# Design review: an antibody Fv against an Ignavibacteria thioredoxin-like protein

The starting design is a 223-residue antibody Fv, modelled with loops from both its heavy chain (HC) and light chain (LC) resting on a thioredoxin-like fold domain-containing protein from Ignavibacteria.

Target: MNIILLITNHCNACARAREQLKDIQSNNPEINADIRHINSFEDKRIFITPAWIVNGELFAYGDIDRDKLISKTKLRKNAVH

Starting design: VH: EVQLVESGGGLVQPGGSLRLSCAASEFTLSDYAMSWVRQAPGKGLEWVSVIGINGNTWYADSVKGRFTISRDNSKNTLYLQMNSLRAEDTGVYYCARIDHPGFEYWGQGTLVTVSS VL: DIQMTQSPSSLSASVGDRVTITCQASQDVISILNWYQQKPGKAPKLLIFDATKLQTGVPSRFSASGSGTDFTFTISSLQPEDIATYYCHQFRRIPLTFGQGTRLEIK

All structures and binding outcomes here are computed, and none has been checked by experiment. Numbering runs sequentially along each chain and follows no antibody scheme.

Target F47, a loop residue, lies among HC A33, HC V50, LC I94 and LC L96. HC I53 makes a backbone-to-backbone hydrogen bond with it and leans on target T8. Nearby, HC W58 covers target K44 and R45, and HC I98 meets target I48. LC I30 and I32 rest on the target's strand residues L58, F59 and Y61, while LC S31 hydrogen-bonds to target K68 on a helix. LC R93 sits close to the like charge of target R45.

## HC N54Q + LC I94Y

The model suggests that this pair leaves affinity far lower than in the starting design. HC N54 only brushes target N39, K44 and I46, while LC I94 lies against target F47. The mutant cannot be placed with confidence, so its contacts are unknown. Both side chains grow, which may crowd the target loop, but neither edit can be singled out.

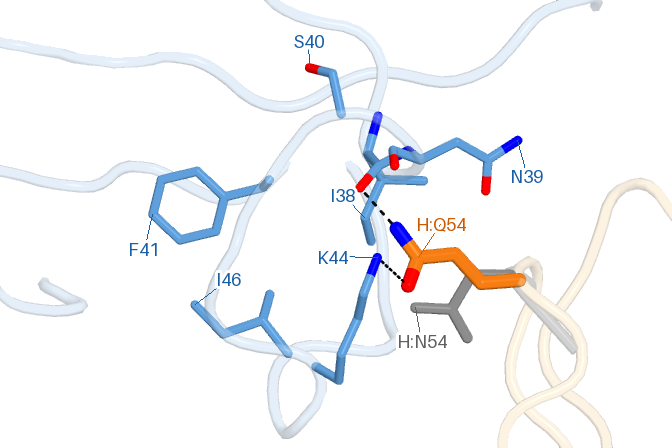
HC N54Q near target N39, K44 and I46, with the old side chain gray, the new one orange and target residues blue. In every panel, a dashed line is a polar contact in that particular model; the text goes by what most predictions agree on, which may be fewer bonds.

## HC G52S + LC I94K

The predicted binding call for this mutant is a large loss. HC G52 grazes target F47, the ring that LC I94 supports, and again no reliable pose emerges. Serine adds a side chain where there may be no room, and lysine brings a charge to a nonpolar contact. Either could be responsible.

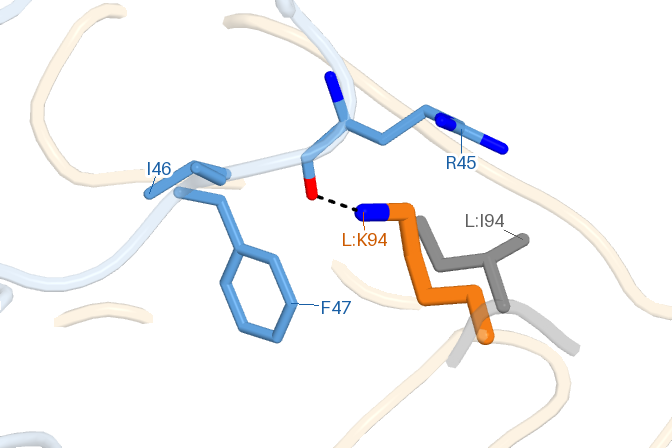
LC I94K beside target R45, I46 and F47.

## LC I32V + LC R92L

With the starting design still the current lead, the computed outcome is a loss. LC I32 sits against target L58 and Y61, and LC R92 lightly touches target E57 and L58. Valine shortens a hydrophobic side chain and leucine removes a charge near a glutamate, but the mutant's placement is too uncertain to show what matters.

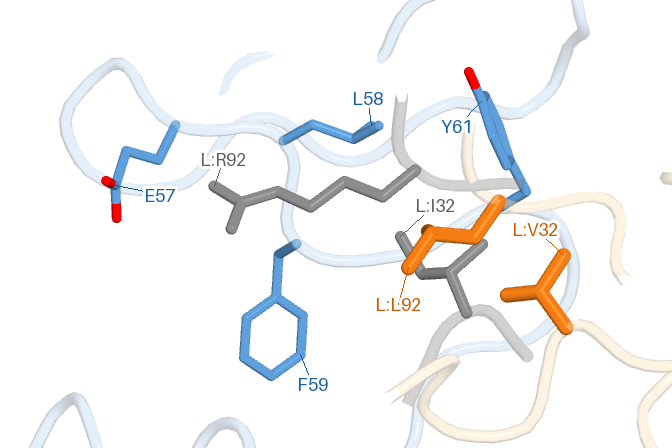
LC I32V + LC R92L with target E57, L58, F59 and Y61.

## HC W58F

Relative to the current lead, predicted binding improves with HC W58F. In CDR-H2, the tryptophan lies along target K44 and R45, whereas the phenylalanine contacts target R45 and F47. The smaller ring plausibly fits better into the nonpolar wall around F47. Farther away, LC D28 gains a salt bridge to target K72 and LC D50 a backbone hydrogen bond to target K68, which may also contribute. The edit is carried forward.

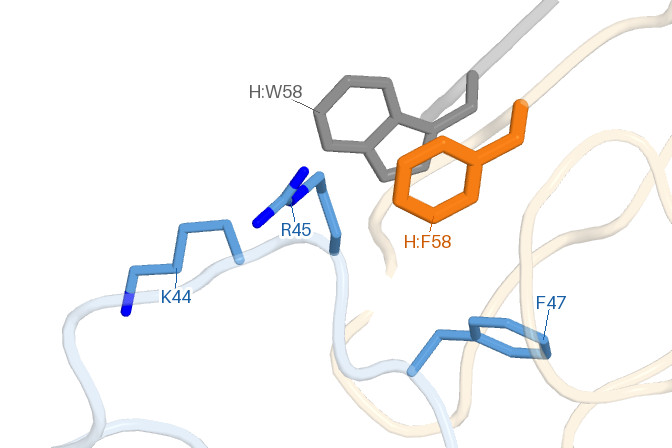
HC W58F with target K44, R45 and F47.

## HC I53V + HC I98L

Judged against the current lead, this pair confers improved binding in the model. HC V53 gives up isoleucine's contact with target I48 but keeps target T8, I38 and the backbone bond to F47. In CDR-H3, HC L98 retains target I48 and also reaches F47.

The surroundings adjust. HC N54 takes over from HC N56 in bonding to the target K44 backbone and settles against F47, and HC D31 meets target H10. LC D50 loses its bond to target K68, and LC F91 its contact with F47. A closer fit around the loop is a reasonable inference, though the credit cannot be divided. Both edits join the lead.

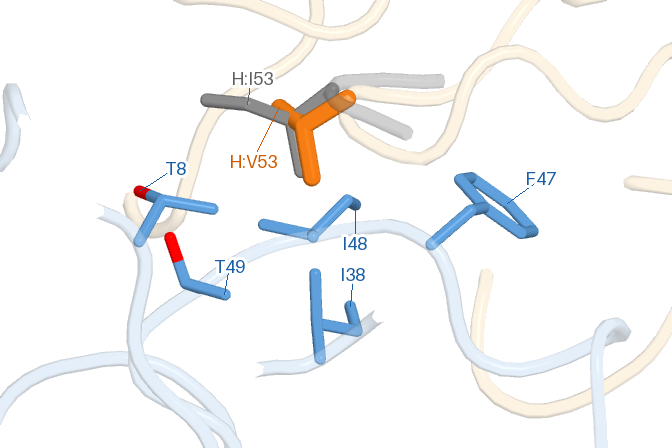
HC I53V among target T8, I38, F47 and I48.

## HC D31H + HC D99I

The predicted verdict on these edits is worsened binding. Histidine at HC 31 contacts target H10 just as aspartate does. HC D99 skims target I48 and T49, and isoleucine skims only I48, so the added hydrophobicity finds little use. HC N54 loses its hold on target K44 and F47, and the K44 backbone bond returns to HC N56. That rearrangement may matter more than the small local changes.

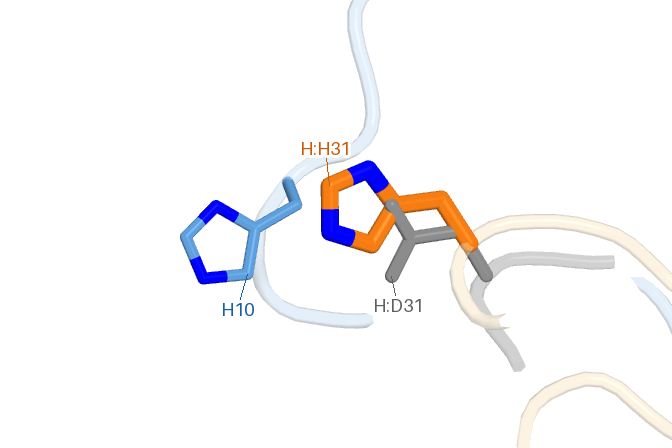
HC D31H next to target H10.

## HC G52F

The model suggests that HC G52F leaves affinity far below that of the current lead. The glycine makes only marginal contact with target F47, and the mutant has no dependable pose. Position 52 directly precedes the HC residue that bonds to the target backbone, so a bulky ring here probably blocks a close approach. Glycine's backbone flexibility may matter too.

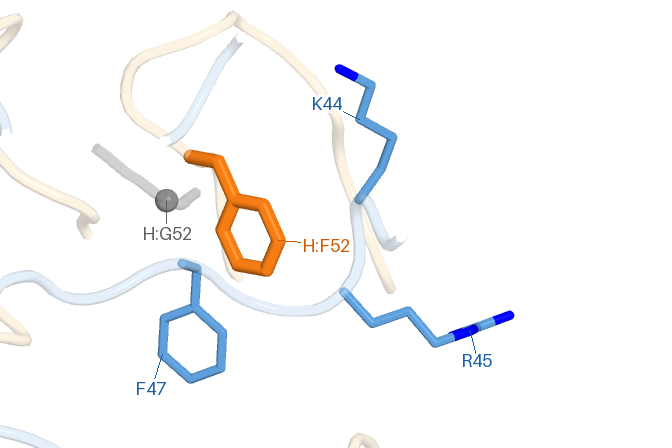
HC G52F with target K44, R45 and F47.

## HC V50R

The computed call for HC V50R is a large loss. Arginine still touches target F47, as valine does, but HC N54 and F58 both lose that ring, and N54 loses its bond to the target K44 backbone. A long, charged side chain in this nonpolar pocket appears to keep its own contact at its neighbours' expense.

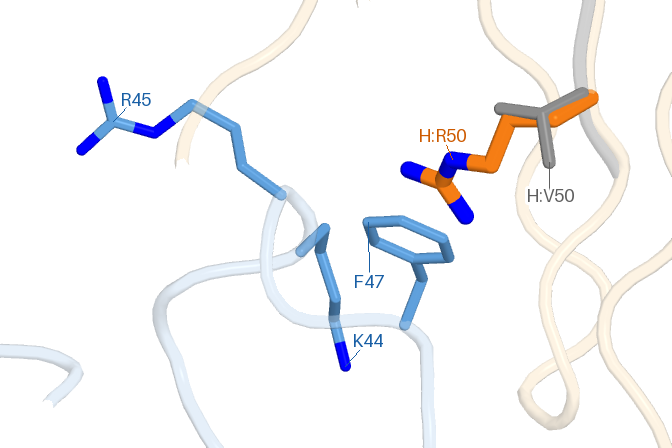
HC V50R near target K44, R45 and F47.

## HC H100R + LC R92T

Compared with the current lead, the predicted outcome is a large loss. Arginine at HC 100 preserves histidine's contacts with target Y61 and G62. In this lead, LC R92 forms a salt bridge with target E57 and a hydrogen bond to the target L58 backbone; the short, neutral threonine makes neither. HC D31 also leaves target H10. The missing polar bonds are the most visible change, but the HC edit cannot be cleared.

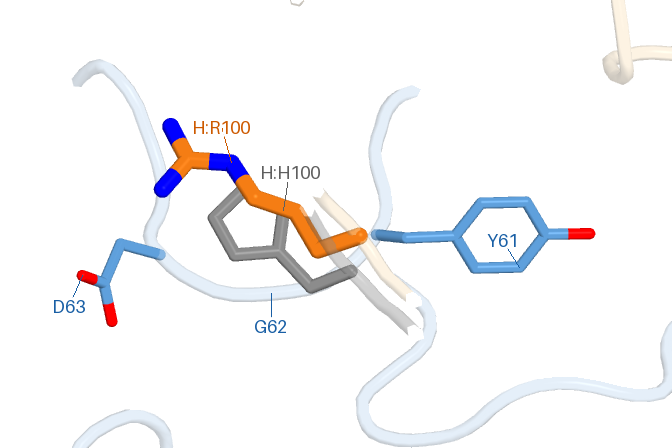
HC H100R beside target Y61, G62 and D63.

## LC F91V + LC R92W

Relative to the current lead, modelled binding deteriorates sharply. LC F91 spans target I48 and Y61, which valine hardly reaches. Tryptophan at LC 92 trades arginine's polar bonds for packing against target L58 and Y61. The disturbance extends to the other chain, where HC V53 loses its backbone bond to target F47, and HC N54 and L98 lose contact with that residue. Together the edits seem to shift how the Fv sits.

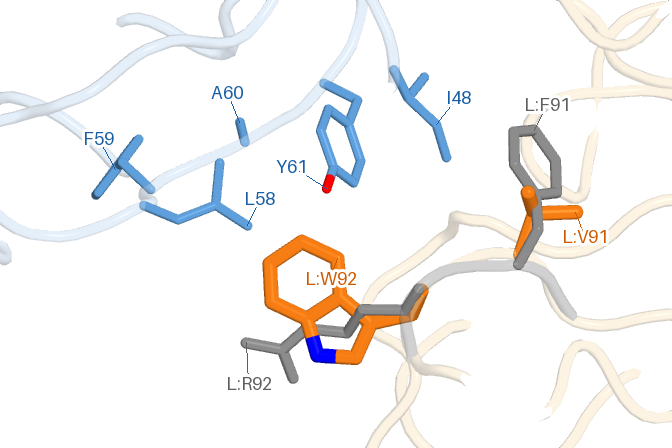
LC F91V + LC R92W with target I48, L58 and Y61, the old binder overlaid on the new pose.

## HC P101K + LC Q55H

Against the current lead, this pair is predicted to confer improved binding. Neither position, in CDR-H3 and CDR-L2 respectively, touches the target consistently before or after. HC D31 loses its packing with target H10, as do HC L98 and LC L96 with target F47, so the contacts do not explain the gain. An indirect effect on loop shape is possible. Both edits are carried forward.

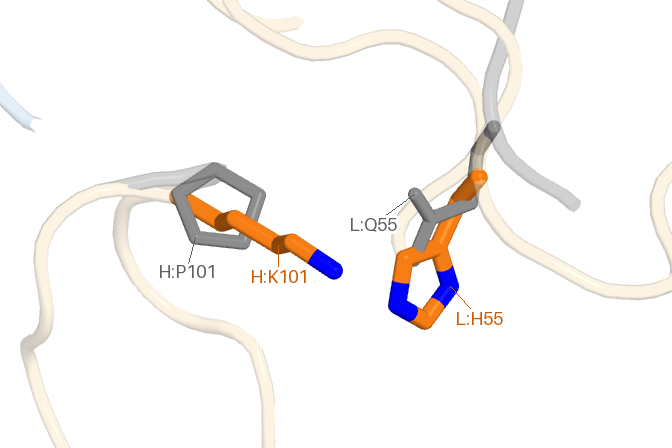
HC P101K + LC Q55H, with no target residue close enough to draw.

## HC Y32H

The verdict for HC Y32H is that predicted binding holds about steady. Neither ring has a lasting target contact at this CDR-H1 position, which probably explains the indifference. The edit is not adopted.

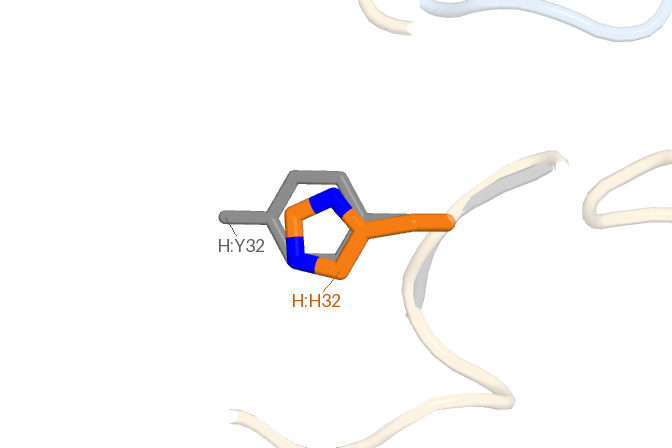
HC Y32H, with no target residue near enough to show.

## HC Y32H + HC T57I

The model suggests that this pair leaves affinity roughly where it is. Neither position engages the target steadily in either form. HC L98 regains target F47 and HC H100 picks up target A13, without evident benefit. Since HC Y32H is neutral alone, HC T57I appears to matter little as well. The lead is unchanged.

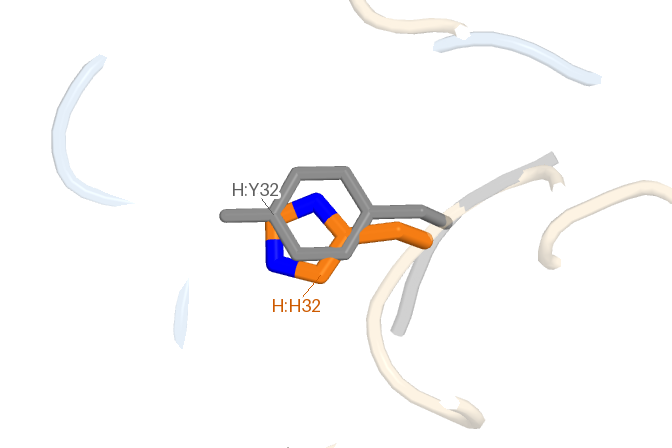
The HC Y32H edit of this pair, with no target residue in drawing range.

## LC R92K + LC L96I

The predicted call for this mutant is essentially no change. In the current lead, LC R92 only brushes target E57 and L58, so its earlier salt bridge is not a fixed feature. Lysine keeps the charge and a light touch on L58. LC L96 has faint contact with target F47, which isoleucine loses while HC L98 regains the ring. Conservative edits at such loose contacts seem tolerated, but neither is kept.

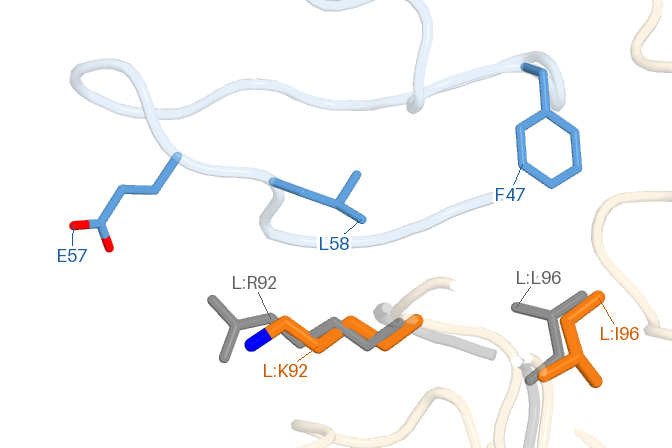
LC R92K + LC L96I with target F47, E57 and L58.

## HC V50F

With the current lead as the comparison, the computed outcome is a large loss. Phenylalanine contacts target F47 as valine does, but HC A33, N54 and F58 all lose it. New contacts from HC L98 to target F47 and LC I94 to target R45 do not compensate. Because both arginine and phenylalanine fare badly here, excess size is a likelier common cause than charge.

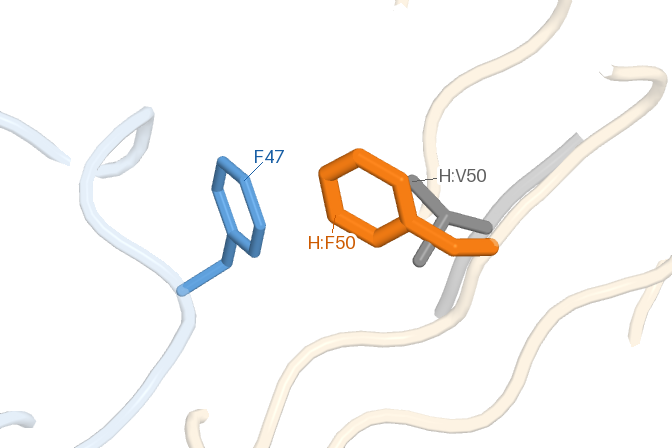
HC V50F against target F47.

## HC A33W + LC F91Y

Relative to the current lead, expected binding deteriorates greatly. HC W33 keeps alanine's contact with target F47 and adds a hydrogen bond to its backbone, while LC I32 gains target A60. However, HC V50 loses F47 and HC V53 leaves target T8 and I38. Tyrosine at LC 91 keeps target Y61 but drops I48. The tryptophan may wedge CDR-H2 away, although the two edits are not separated here.

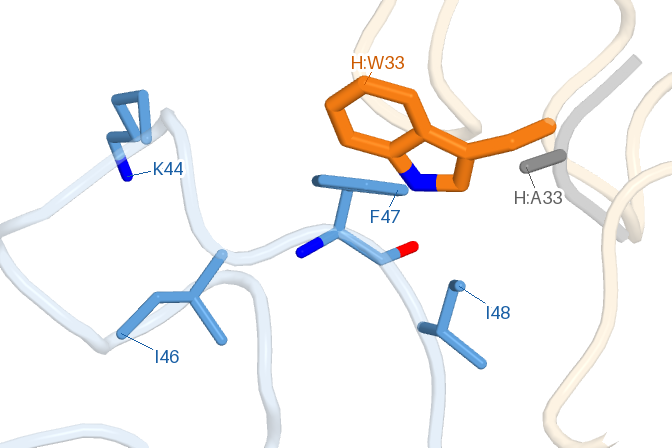
HC A33W with target K44, I46, F47 and I48.

## HC A33L

Judged against the current lead, HC A33L confers greatly diminished binding in the model. Leucine reaches target I48 as well as F47, and HC N54 gains a hydrogen bond to target N39. Yet HC V53 loses target T8, I38 and its backbone bond to F47. This single edit supports the inference that bulk at HC 33 pushes CDR-H2 out of place, even as the larger residue gains contact itself.

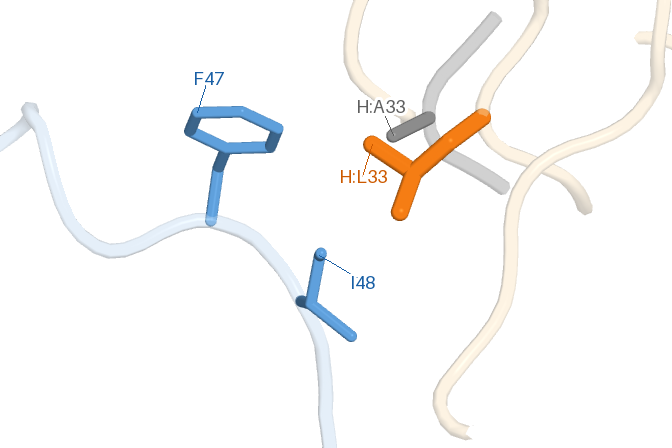
HC A33L beside target F47 and I48.

## HC I53V + HC W58F + HC I98L + HC P101K + LC Q55H

The best design carries these edits. Its modelled interface is confident, and its predicted binding is far better than that of the starting design.

Final design: VH: EVQLVESGGGLVQPGGSLRLSCAASEFTLSDYAMSWVRQAPGKGLEWVSVIGVNGNTFYADSVKGRFTISRDNSKNTLYLQMNSLRAEDTGVYYCARLDHKGFEYWGQGTLVTVSS VL: DIQMTQSPSSLSASVGDRVTITCQASQDVISILNWYQQKPGKAPKLLIFDATKLHTGVPSRFSASGSGTDFTFTISSLQPEDIATYYCHQFRRIPLTFGQGTRLEIK

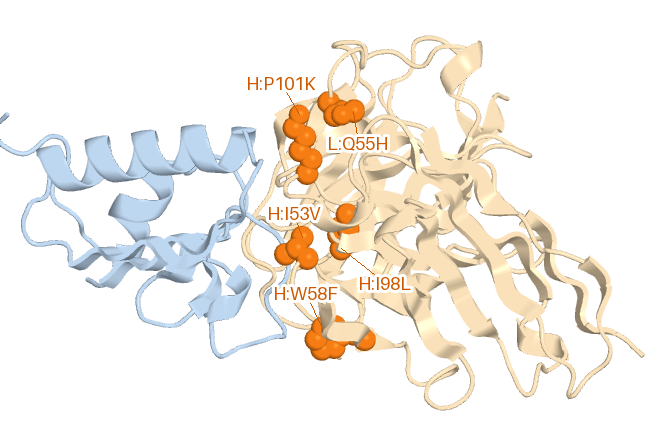
The whole final complex, with the target pale blue, the binder pale orange and side chains that differ from the start as orange spheres.

## What this target wants from a binder

The predictions favor a snug, mostly nonpolar pocket for target F47, formed by HC A33, V50, V53, N54 and F58 with LC I94. They prefer small residues at HC 33, 50 and 52, namely alanine, valine and glycine, and every mutant that enlarges one of these suffers a large predicted loss. At HC 58 they prefer phenylalanine to tryptophan. HC V53 and L98 are favored as a pair, as are HC K101 and LC H55, whose benefit remains unexplained.

The favored pose also holds the target loop by its backbone, through hydrogen bonds from HC V53 to F47 and from HC N54 to K44 and I46. Alongside, hydrophobic LC I30, I32 and F91 cover target L58, F59 and Y61, HC L98 and LC F91 share target I48, HC H100 rests by target Y61, and polar LC S31 bonds to target K68. Evidence on this flank is less direct, but paired edits argue for retaining LC I32, F91 and I94, and a positive residue at LC 92.

Above all, the predictions favor avoiding extra bulk around target F47, where a larger side chain tends to cost its neighbours their contacts.